The target is the FAD-binding FR-type domain of the sulfite reductase [NADPH] flavoprotein alpha-component from Blochmanniella floridana.

Target sequence: EFPLIAYLLNRQKITSCNSLKDVHHLEFDISGSGLCYQPGDALGIWYENDYNLVYELLELLNLTGRESVQIKNQSMCLDEALVKYCDLTQNTPVVVKSIATISQDKILLNLLQNQNQLNSFCSTTPIVEMFYQISMTKQLSSQELIQILRPMRPRFYSIASAQSEVGEEIHITVSVVRYTINGRIRSGGASSYLVDRVQDHDEIRIFVESNDNFRLP

Starting minibinder sequence: GDLTIIIYKDKDGNFSWKLEKPNSSLSDETLIYILREIMNQIRNTDDDDFYSSSDYDDEDDKYITFKIGDYSFIMYRKRDSNGDIYYEVTQR

A model of the two together, with the target as the first chain:
Amino acid sequence: EFPLIAYLLNRQKITSCNSLKDVHHLEFDISGSGLCYQPGDALGIWYENDYNLVYELLELLNLTGRESVQIKNQSMCLDEALVKYCDLTQNTPVVVKSIATISQDKILLNLLQNQNQLNSFCSTTPIVEMFYQISMTKQLSSQELIQILRPMRPRFYSIASAQSEVGEEIHITVSVVRYTINGRIRSGGASSYLVDRVQDHDEIRIFVESNDNFRLP
Amino acid sequence: GDLTIIIYKDKDGNFSWKLEKPNSSLSDETLIYILREIMNQIRNTDDDDFYSSSDYDDEDDKYITFKIGDYSFIMYRKRDSNGDIYYEVTQR
Repeated sequence: EFPLIAYLLNRQKITSCNSLKDVHHLEFDISGSGLCYQPGDALGIWYENDYNLVYELLELLNLTGRESVQIKNQSMCLDEALVKYCDLTQNTPVVVKSIATISQDKILLNLLQNQNQLNSFCSTTPIVEMFYQISMTKQLSSQELIQILRPMRPRFYSIASAQSEVGEEIHITVSVVRYTINGRIRSGGASSYLVDRVQDHDEIRIFVESNDNFRLP
Repeated sequence: GDLTIIIYKDKDGNFSWKLEKPNSSLSDETLIYILREIMNQIRNTDDDDFYSSSDYDDEDDKYITFKIGDYSFIMYRKRDSNGDIYYEVTQR
């Protein structure tokens, strides 16, 4: 499905400066899109990964980012593929198993033998941090990297607005995921995109999933 | 946990839900918020994101944990007697 284009109108932090929570209200302009929605529908947003994260990963893997790769029969540079088409944050058991097999790293191979340790590792260690911890016995190629990483998925947020009240706008609330691991600050992919990297009037690729069977009082 | 919710997602992407075990300390507004966030959690989770609770292949052992605000949940991906996928979400 082709996404529609919306534009960021307003972003406002709604948690106090004394709060440890970092929650923002976002308003998007959907004029001219023809989109109709109701409160309780989900807004799907296609995001971009942080260039700094992409080049940190590339440096760890001794890749330039200028390598040619294939995404669904389309050729592009590796850096573009990583920014737009790959999930770079969520580690999963499938990704860990693939890297363990290629790298033969004993830390990862040990994780595969204990399901609780594997689950804990995936929930606490983003993909880039995994690469800091392991030894690769051979150079991982650009196409191997693309095939191991999962395709990017849209991030869904509950629509907090009613079109009858706000017109051709959609409003959502975004809680920004931030954490520190191994002395480095890490952020959620979609939440940091929306709060830190999108600027006023930037184009945002969106779509709506209706929830016709879900009408709460 | 006190709260247990059963959620189905049909092949058209429509959700239905029921409370198996209510939590009387939650306001209706809080419950509605939690339900919407759980549905988004399901939308944001692929089959490959679920953890196995054992080393053996058992589809009813697949789960993920997550938080909504200050509340913690465990969600199991399950299959009913008709083969349809549903989710059992329990407050921890």

All structures and outcomes here come from computer prediction, not measurement, and real binding may differ.

## Candidate 1: R43K

Can lysine stand in for arginine in the binder's first helix?

Prediction: R43K is harmful relative to the starting design. R43 lies against the target's A42 and F156 and forms a salt bridge with its E209. With lysine, the model cannot place the binder reliably. The charge is unchanged, so arginine's reach and flat, hydrogen-bonding tip probably matter.

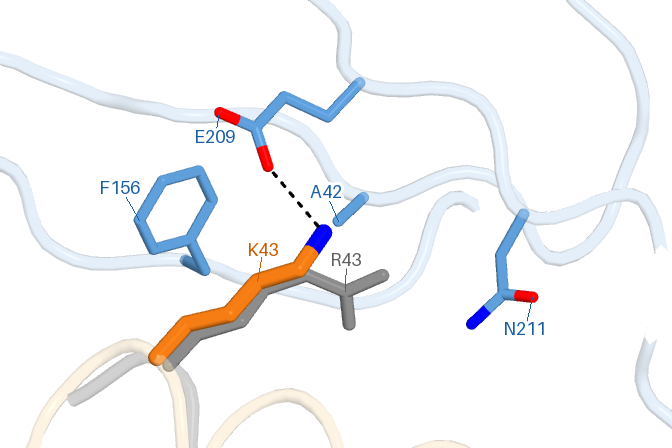
R43K near the target's A42, F156 and E209, with the old side chain gray, the new one orange and target residues blue. The close-ups each come from a single predicted structure, whose polar contacts are dashed; a bond that most other predictions lack is treated as absent in the text.

## Candidate 2: R36Q

What does R36Q do in the same helix?

Prediction: R36Q is harmless but brings no gain. Glutamine keeps arginine's contact with the target's F214 and trades G40 for S158, while the binder's N14 and F15 gain hydrogen bonds to the target's D212 and N211. Positive charge seems dispensable here, and the starting design remains the current lead.

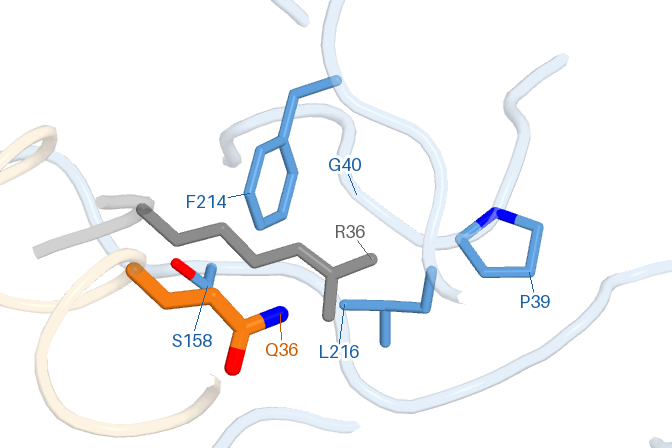
R36Q beside the target's G40, S158 and F214.

## Candidate 3: N40Y

How does an aromatic ring fare at helix position 40?

Prediction: N40Y comes out ahead and becomes the current lead. Asparagine touches the target's F156 and hydrogen-bonds to S158, whereas tyrosine rests against both F156 and Y157, plausibly a better match for this aromatic patch.

The binder also shifts. Its R43 gives up the target's E209 and takes over the bond to S158, its E37 bonds to the target's S175, and its F15 pairs backbones with the target's N213. The gain may owe as much to this rearrangement as to the ring.

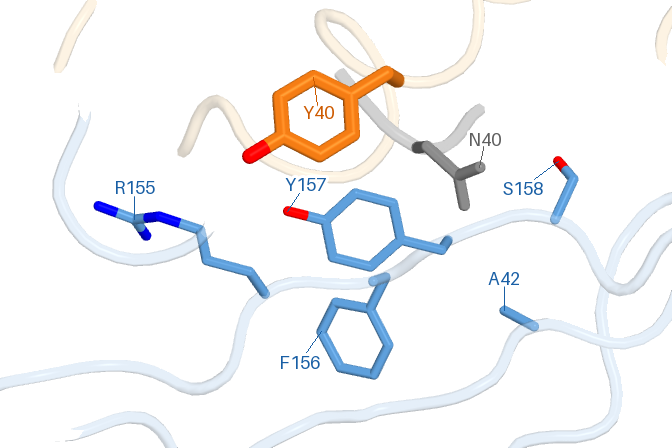
N40Y with the target's F156, Y157 and S158.

## Candidate 4: E37S

What follows from putting serine at helix position 37?

Prediction: E37S is a large loss. Glutamate hydrogen-bonds to the target's S175, and with serine no dependable binding arrangement emerges. Serine may be too short, and it also lacks the charge and favors helices less.

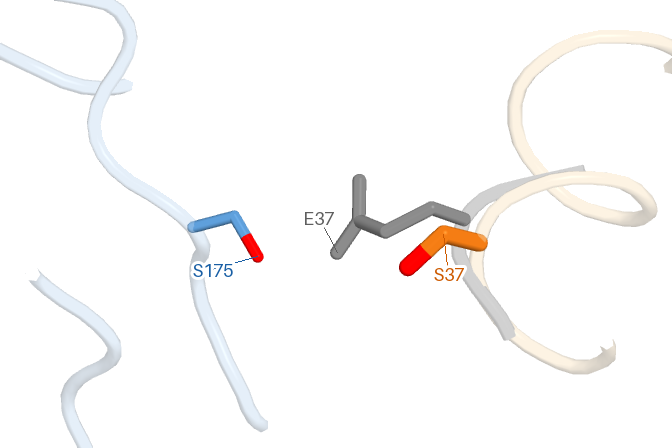
E37S laid onto the earlier design's pose, near the target's S175.

## Candidate 5: Y33H

Does the kind of ring matter at helix position 33?

Prediction: Y33H runs level with the current lead and is not kept. Tyrosine touches the target's V23, while histidine touches L20 instead, and the binder's Y71 picks up the target's S19. Either ring appears acceptable beside these nonpolar residues.

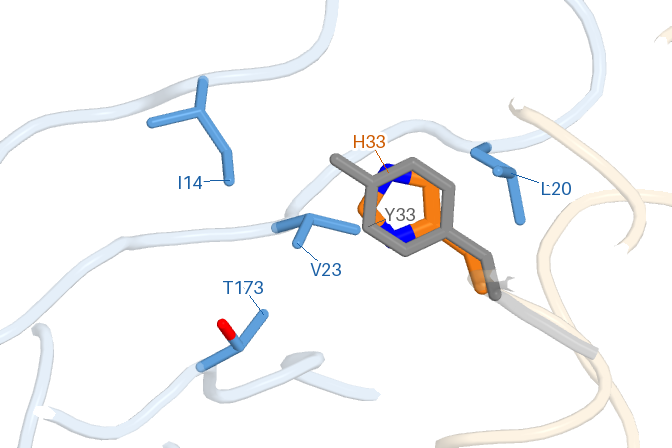
Y33H near the target's L20 and V23.

## Candidate 6: T30N

What about T30N, a turn earlier in the helix?

Prediction: T30N makes no real difference, so the current lead stands. Threonine has no consistent partner here, while asparagine meets the target's L20. The binder's E37 loses its bond to the target's S175, so either the changes cancel or neither counts for much.

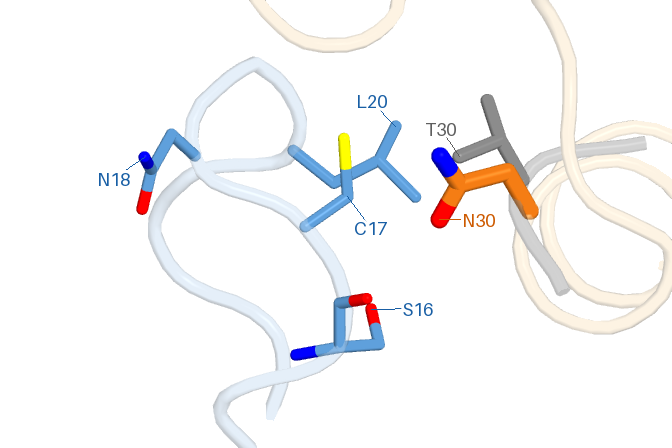
T30N with the target's S16, C17, N18 and L20.

## Candidate 7: E37N

How does an amide do at position 37?

Prediction: E37N makes binding much less likely, by the model. Asparagine can form hydrogen bonds, yet the binder no longer finds a clear position. Losing the bond to the target's S175 is an incomplete explanation, since T30N loses it harmlessly. Glutamate's length, charge or helix preference may matter more.

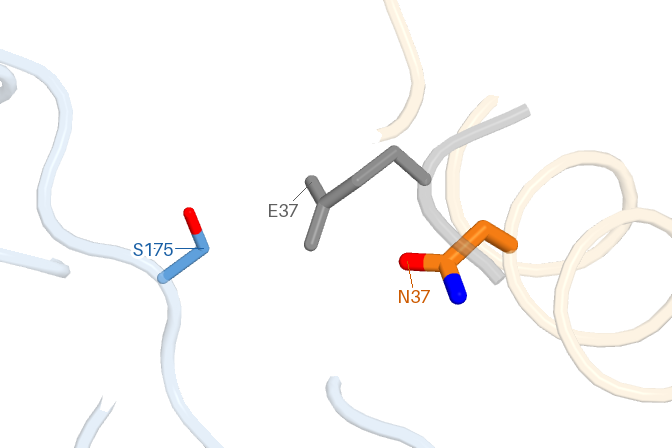
E37N beside the target's S175.

## Candidate 8: M39F

What happens with phenylalanine at helix position 39?

Prediction: M39F falls far behind the current lead. Methionine sits against the target's F214, and swapping it for a ring leaves the complex uncertain. A flexible chain can adapt to a tight space that may not admit a rigid, wider group.

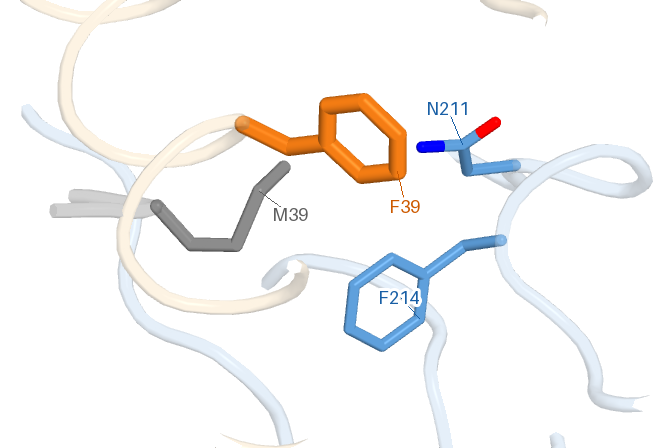
M39F near the target's N211 and F214.

## Candidate 9: M39A

And with alanine at that position?

Prediction: M39A is neutral and is not carried forward. Alanine still touches the target's F214 and adds L216, while the binder's L35 and R36 reach the target's P217. Taken with M39F, this suggests that the site tolerates a smaller side chain far better than a bulkier one.

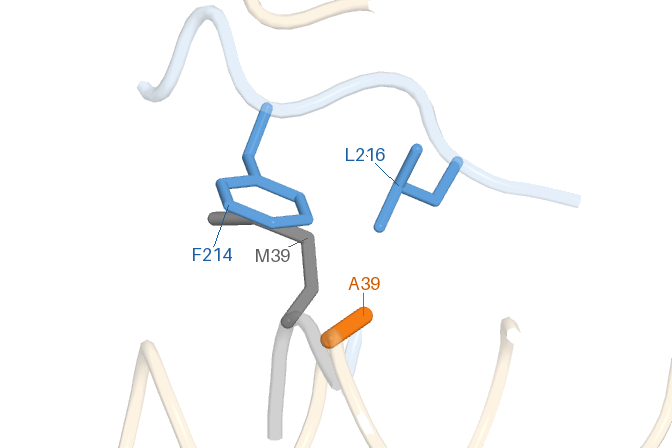
M39A with the target's F214 and L216.

## Candidate 10: Y63F

What is the effect of removing a hydroxyl from the binder's third strand?

Prediction: Y63F is harmful. Tyrosine hydrogen-bonds to the target's N119, whereas phenylalanine can only lean against it. The backbone bond between the binder's F15 and the target's N213 also disappears. The hydroxyl probably helps hold the binder in register.

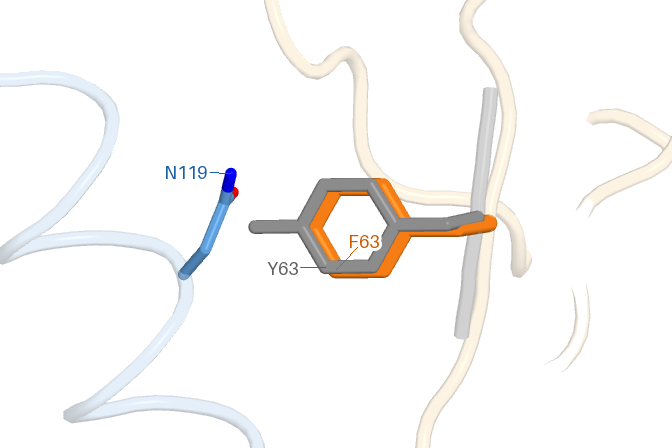
Y63F beside the target's N119.

## Candidate 11: D48E

Does side-chain length matter at position 48, in the binder's acidic loop?

Prediction: D48E is helpful and gives a new current lead. Aspartate has no lasting target contact here, but glutamate forms a salt bridge with the target's R150, as does the binder's D46. The extra methylene likely brings the charge within reach. The gain comes even though the binder's E37 loses its bond to the target's S175.

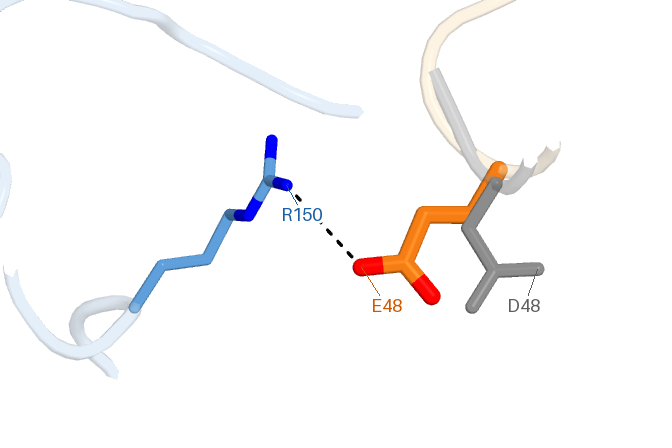
D48E with the target's R150.

## Candidate 12: D55N

What does removing a charge farther along the loop do?

Prediction: D55N comes out ahead and joins the current lead. Both residues merely graze the target's Q115, so the local contacts do not explain the gain. Elsewhere, the binder's R36 and Y71 meet the target's A160 and S19, respectively, and its Y33 leaves the target's V23. Less repulsion within the acidic loop is one possible cause.

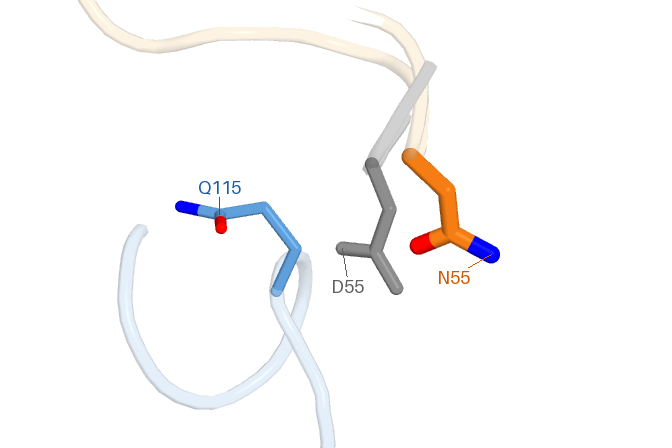
D55N near the target's Q115.

## Candidate 13: N44Y+Y51F

How do these helix and loop mutations fare together?

Prediction: N44Y+Y51F is strongly harmful, and the model settles on no convincing complex. In the current lead, N44 lies against the target's R155 and F156 and hydrogen-bonds to the F156 backbone. The binder's Y51 touches the target's N119, C122 and S123, bonding to the S123 backbone. Tyrosine may crowd the first site, and phenylalanine lacks the hydroxyl for the second, but neither mutation can be blamed alone.

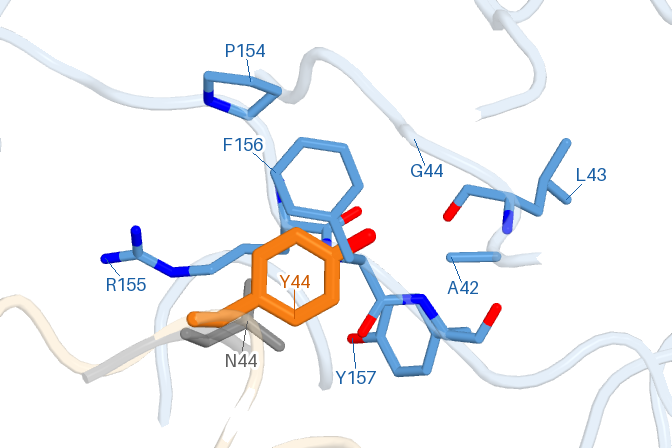
N44Y laid onto the earlier design's pose, near the target's R155, F156 and Y157.

## Candidate 14: D49S

Can serine replace aspartate at loop position 49?

Prediction: D49S is a loss. Aspartate forms salt bridges with the target's R150 and R153, while serine offers only neutral hydrogen bonds to Q90 and R150. The binder's I7 also leaves the target's F214, and its E29 leaves the target's S16 and C17. These arginines seem to prefer a charged partner.

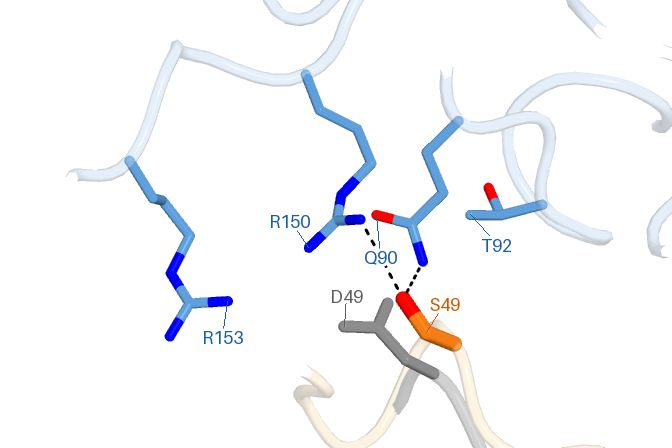
D49S with the target's Q90, R150 and R153.

## Candidate 15: N14W

What does tryptophan do in the binder's second strand?

Prediction: N14W comes out behind. Asparagine touches the target's N213, and tryptophan spreads over F214 and R215 as well. However, the binder loses the salt bridge from its K9 to the target's D212, along with contacts from I7 to the target's F214 and from R36 to the target's A160. The large ring may win its surface by displacing more useful interactions.

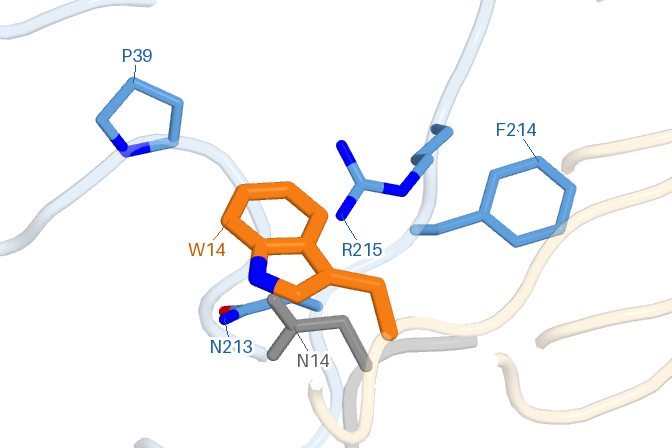
N14W beside the target's N213, F214 and R215.

## Candidate 16: E37W

How does a large aromatic residue fare at position 37?

Prediction: E37W is a heavy loss, leaving the binder's placement unresolved. In the current lead, E37 only brushes the target's S175, so its visible contacts do not account for this. Smaller and larger replacements all do badly, and all remove the negative charge, which may be what this position needs.

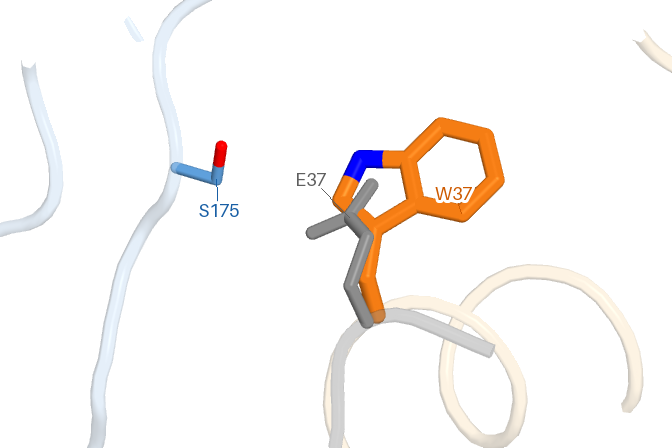
E37W laid onto the earlier design's pose, near the target's S175.

## Candidate 17: R36T+I68M

What comes of changing the first helix and third strand at once?

Prediction: R36T+I68M is more likely to bind, by the model, and becomes the current lead. Arginine rests on the target's A160 and L216, whereas threonine makes only light contact with T173 and L216. Methionine keeps isoleucine's contact with the target's L20.

Next door, the binder's G69 gains a backbone bond with that leucine, and its D49 bonds to the target's Q90. A smaller residue at 36 or a more flexible one at 68 may let the binder settle better, but their effects cannot be separated.

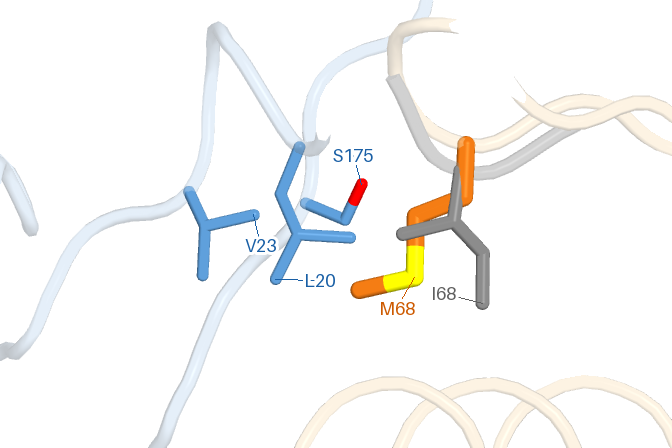
I68M with the target's L20, V23 and S175.

## Candidate 18: G13Y+S53H

What do rings at strand position 13 and loop position 53 do?

Prediction: G13Y+S53H leaves the outlook unchanged and is not kept. Glycine has no regular partner, and tyrosine only skims the target's D212. Histidine, like serine, lightly touches the target's N116 and N119, adding an equally faint contact with Q115. Both positions appear peripheral.

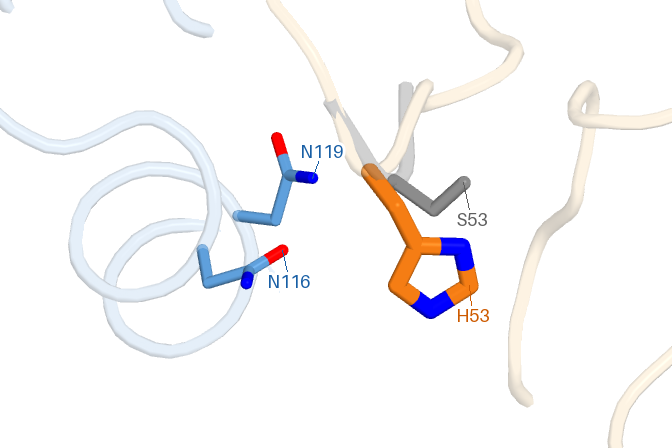
S53H near the target's N116 and N119.

## The resulting design

The best design overall is candidate 17, which carries R36T+N40Y+D48E+D55N+I68M. It comes out far ahead of the starting design in the prediction, with a confidently modelled interface.

Final sequence: GDLTIIIYKDKDGNFSWKLEKPNSSLSDETLIYILTEIMYQIRNTDDEDFYSSSNYDDEDDKYITFKMGDYSFIMYRKRDSNGDIYYEVTQR

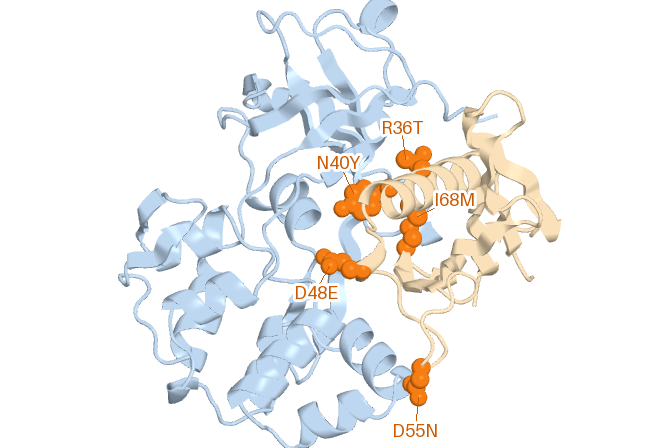
The whole final complex, with the target pale blue, the binder pale orange and side chains that differ from the start as orange spheres.

## What this target wants

The predictions favor a binder helix laid across the target's R155 to S158 stretch, with an aromatic residue at 40 against R155 and Y157. They favor arginine over lysine at 43, which covers the target's A42 and F156 and bonds to G40 and S158. The binder's N44 secures the target's F156 backbone.

The target's R150 and R153 call for negative charge within reach, supplied by the binder's D46, E48 and D49. Farther along that loop, neutral asparagine is preferred to aspartate at 55. The target's N119 suits a hydrogen-bonding partner such as the binder's Y63.

On one flank, the binder's F15 pairs backbones with the target's N213 and R215, and its F15, W17, L35 and M39 give nonpolar cover to the target's F214, L216 and P217. On the other, the binder's Y33, M68 and Y71 surround the target's L20, supported by backbone bonds from binder residues G69 and D70.

The predictions argue against replacing the binder's E37 despite its sparse contacts, and against bulky rings at 14 or 39. They also disfavor removing the charge at 49 or the hydroxyl at 63, and combining N44Y with Y51F.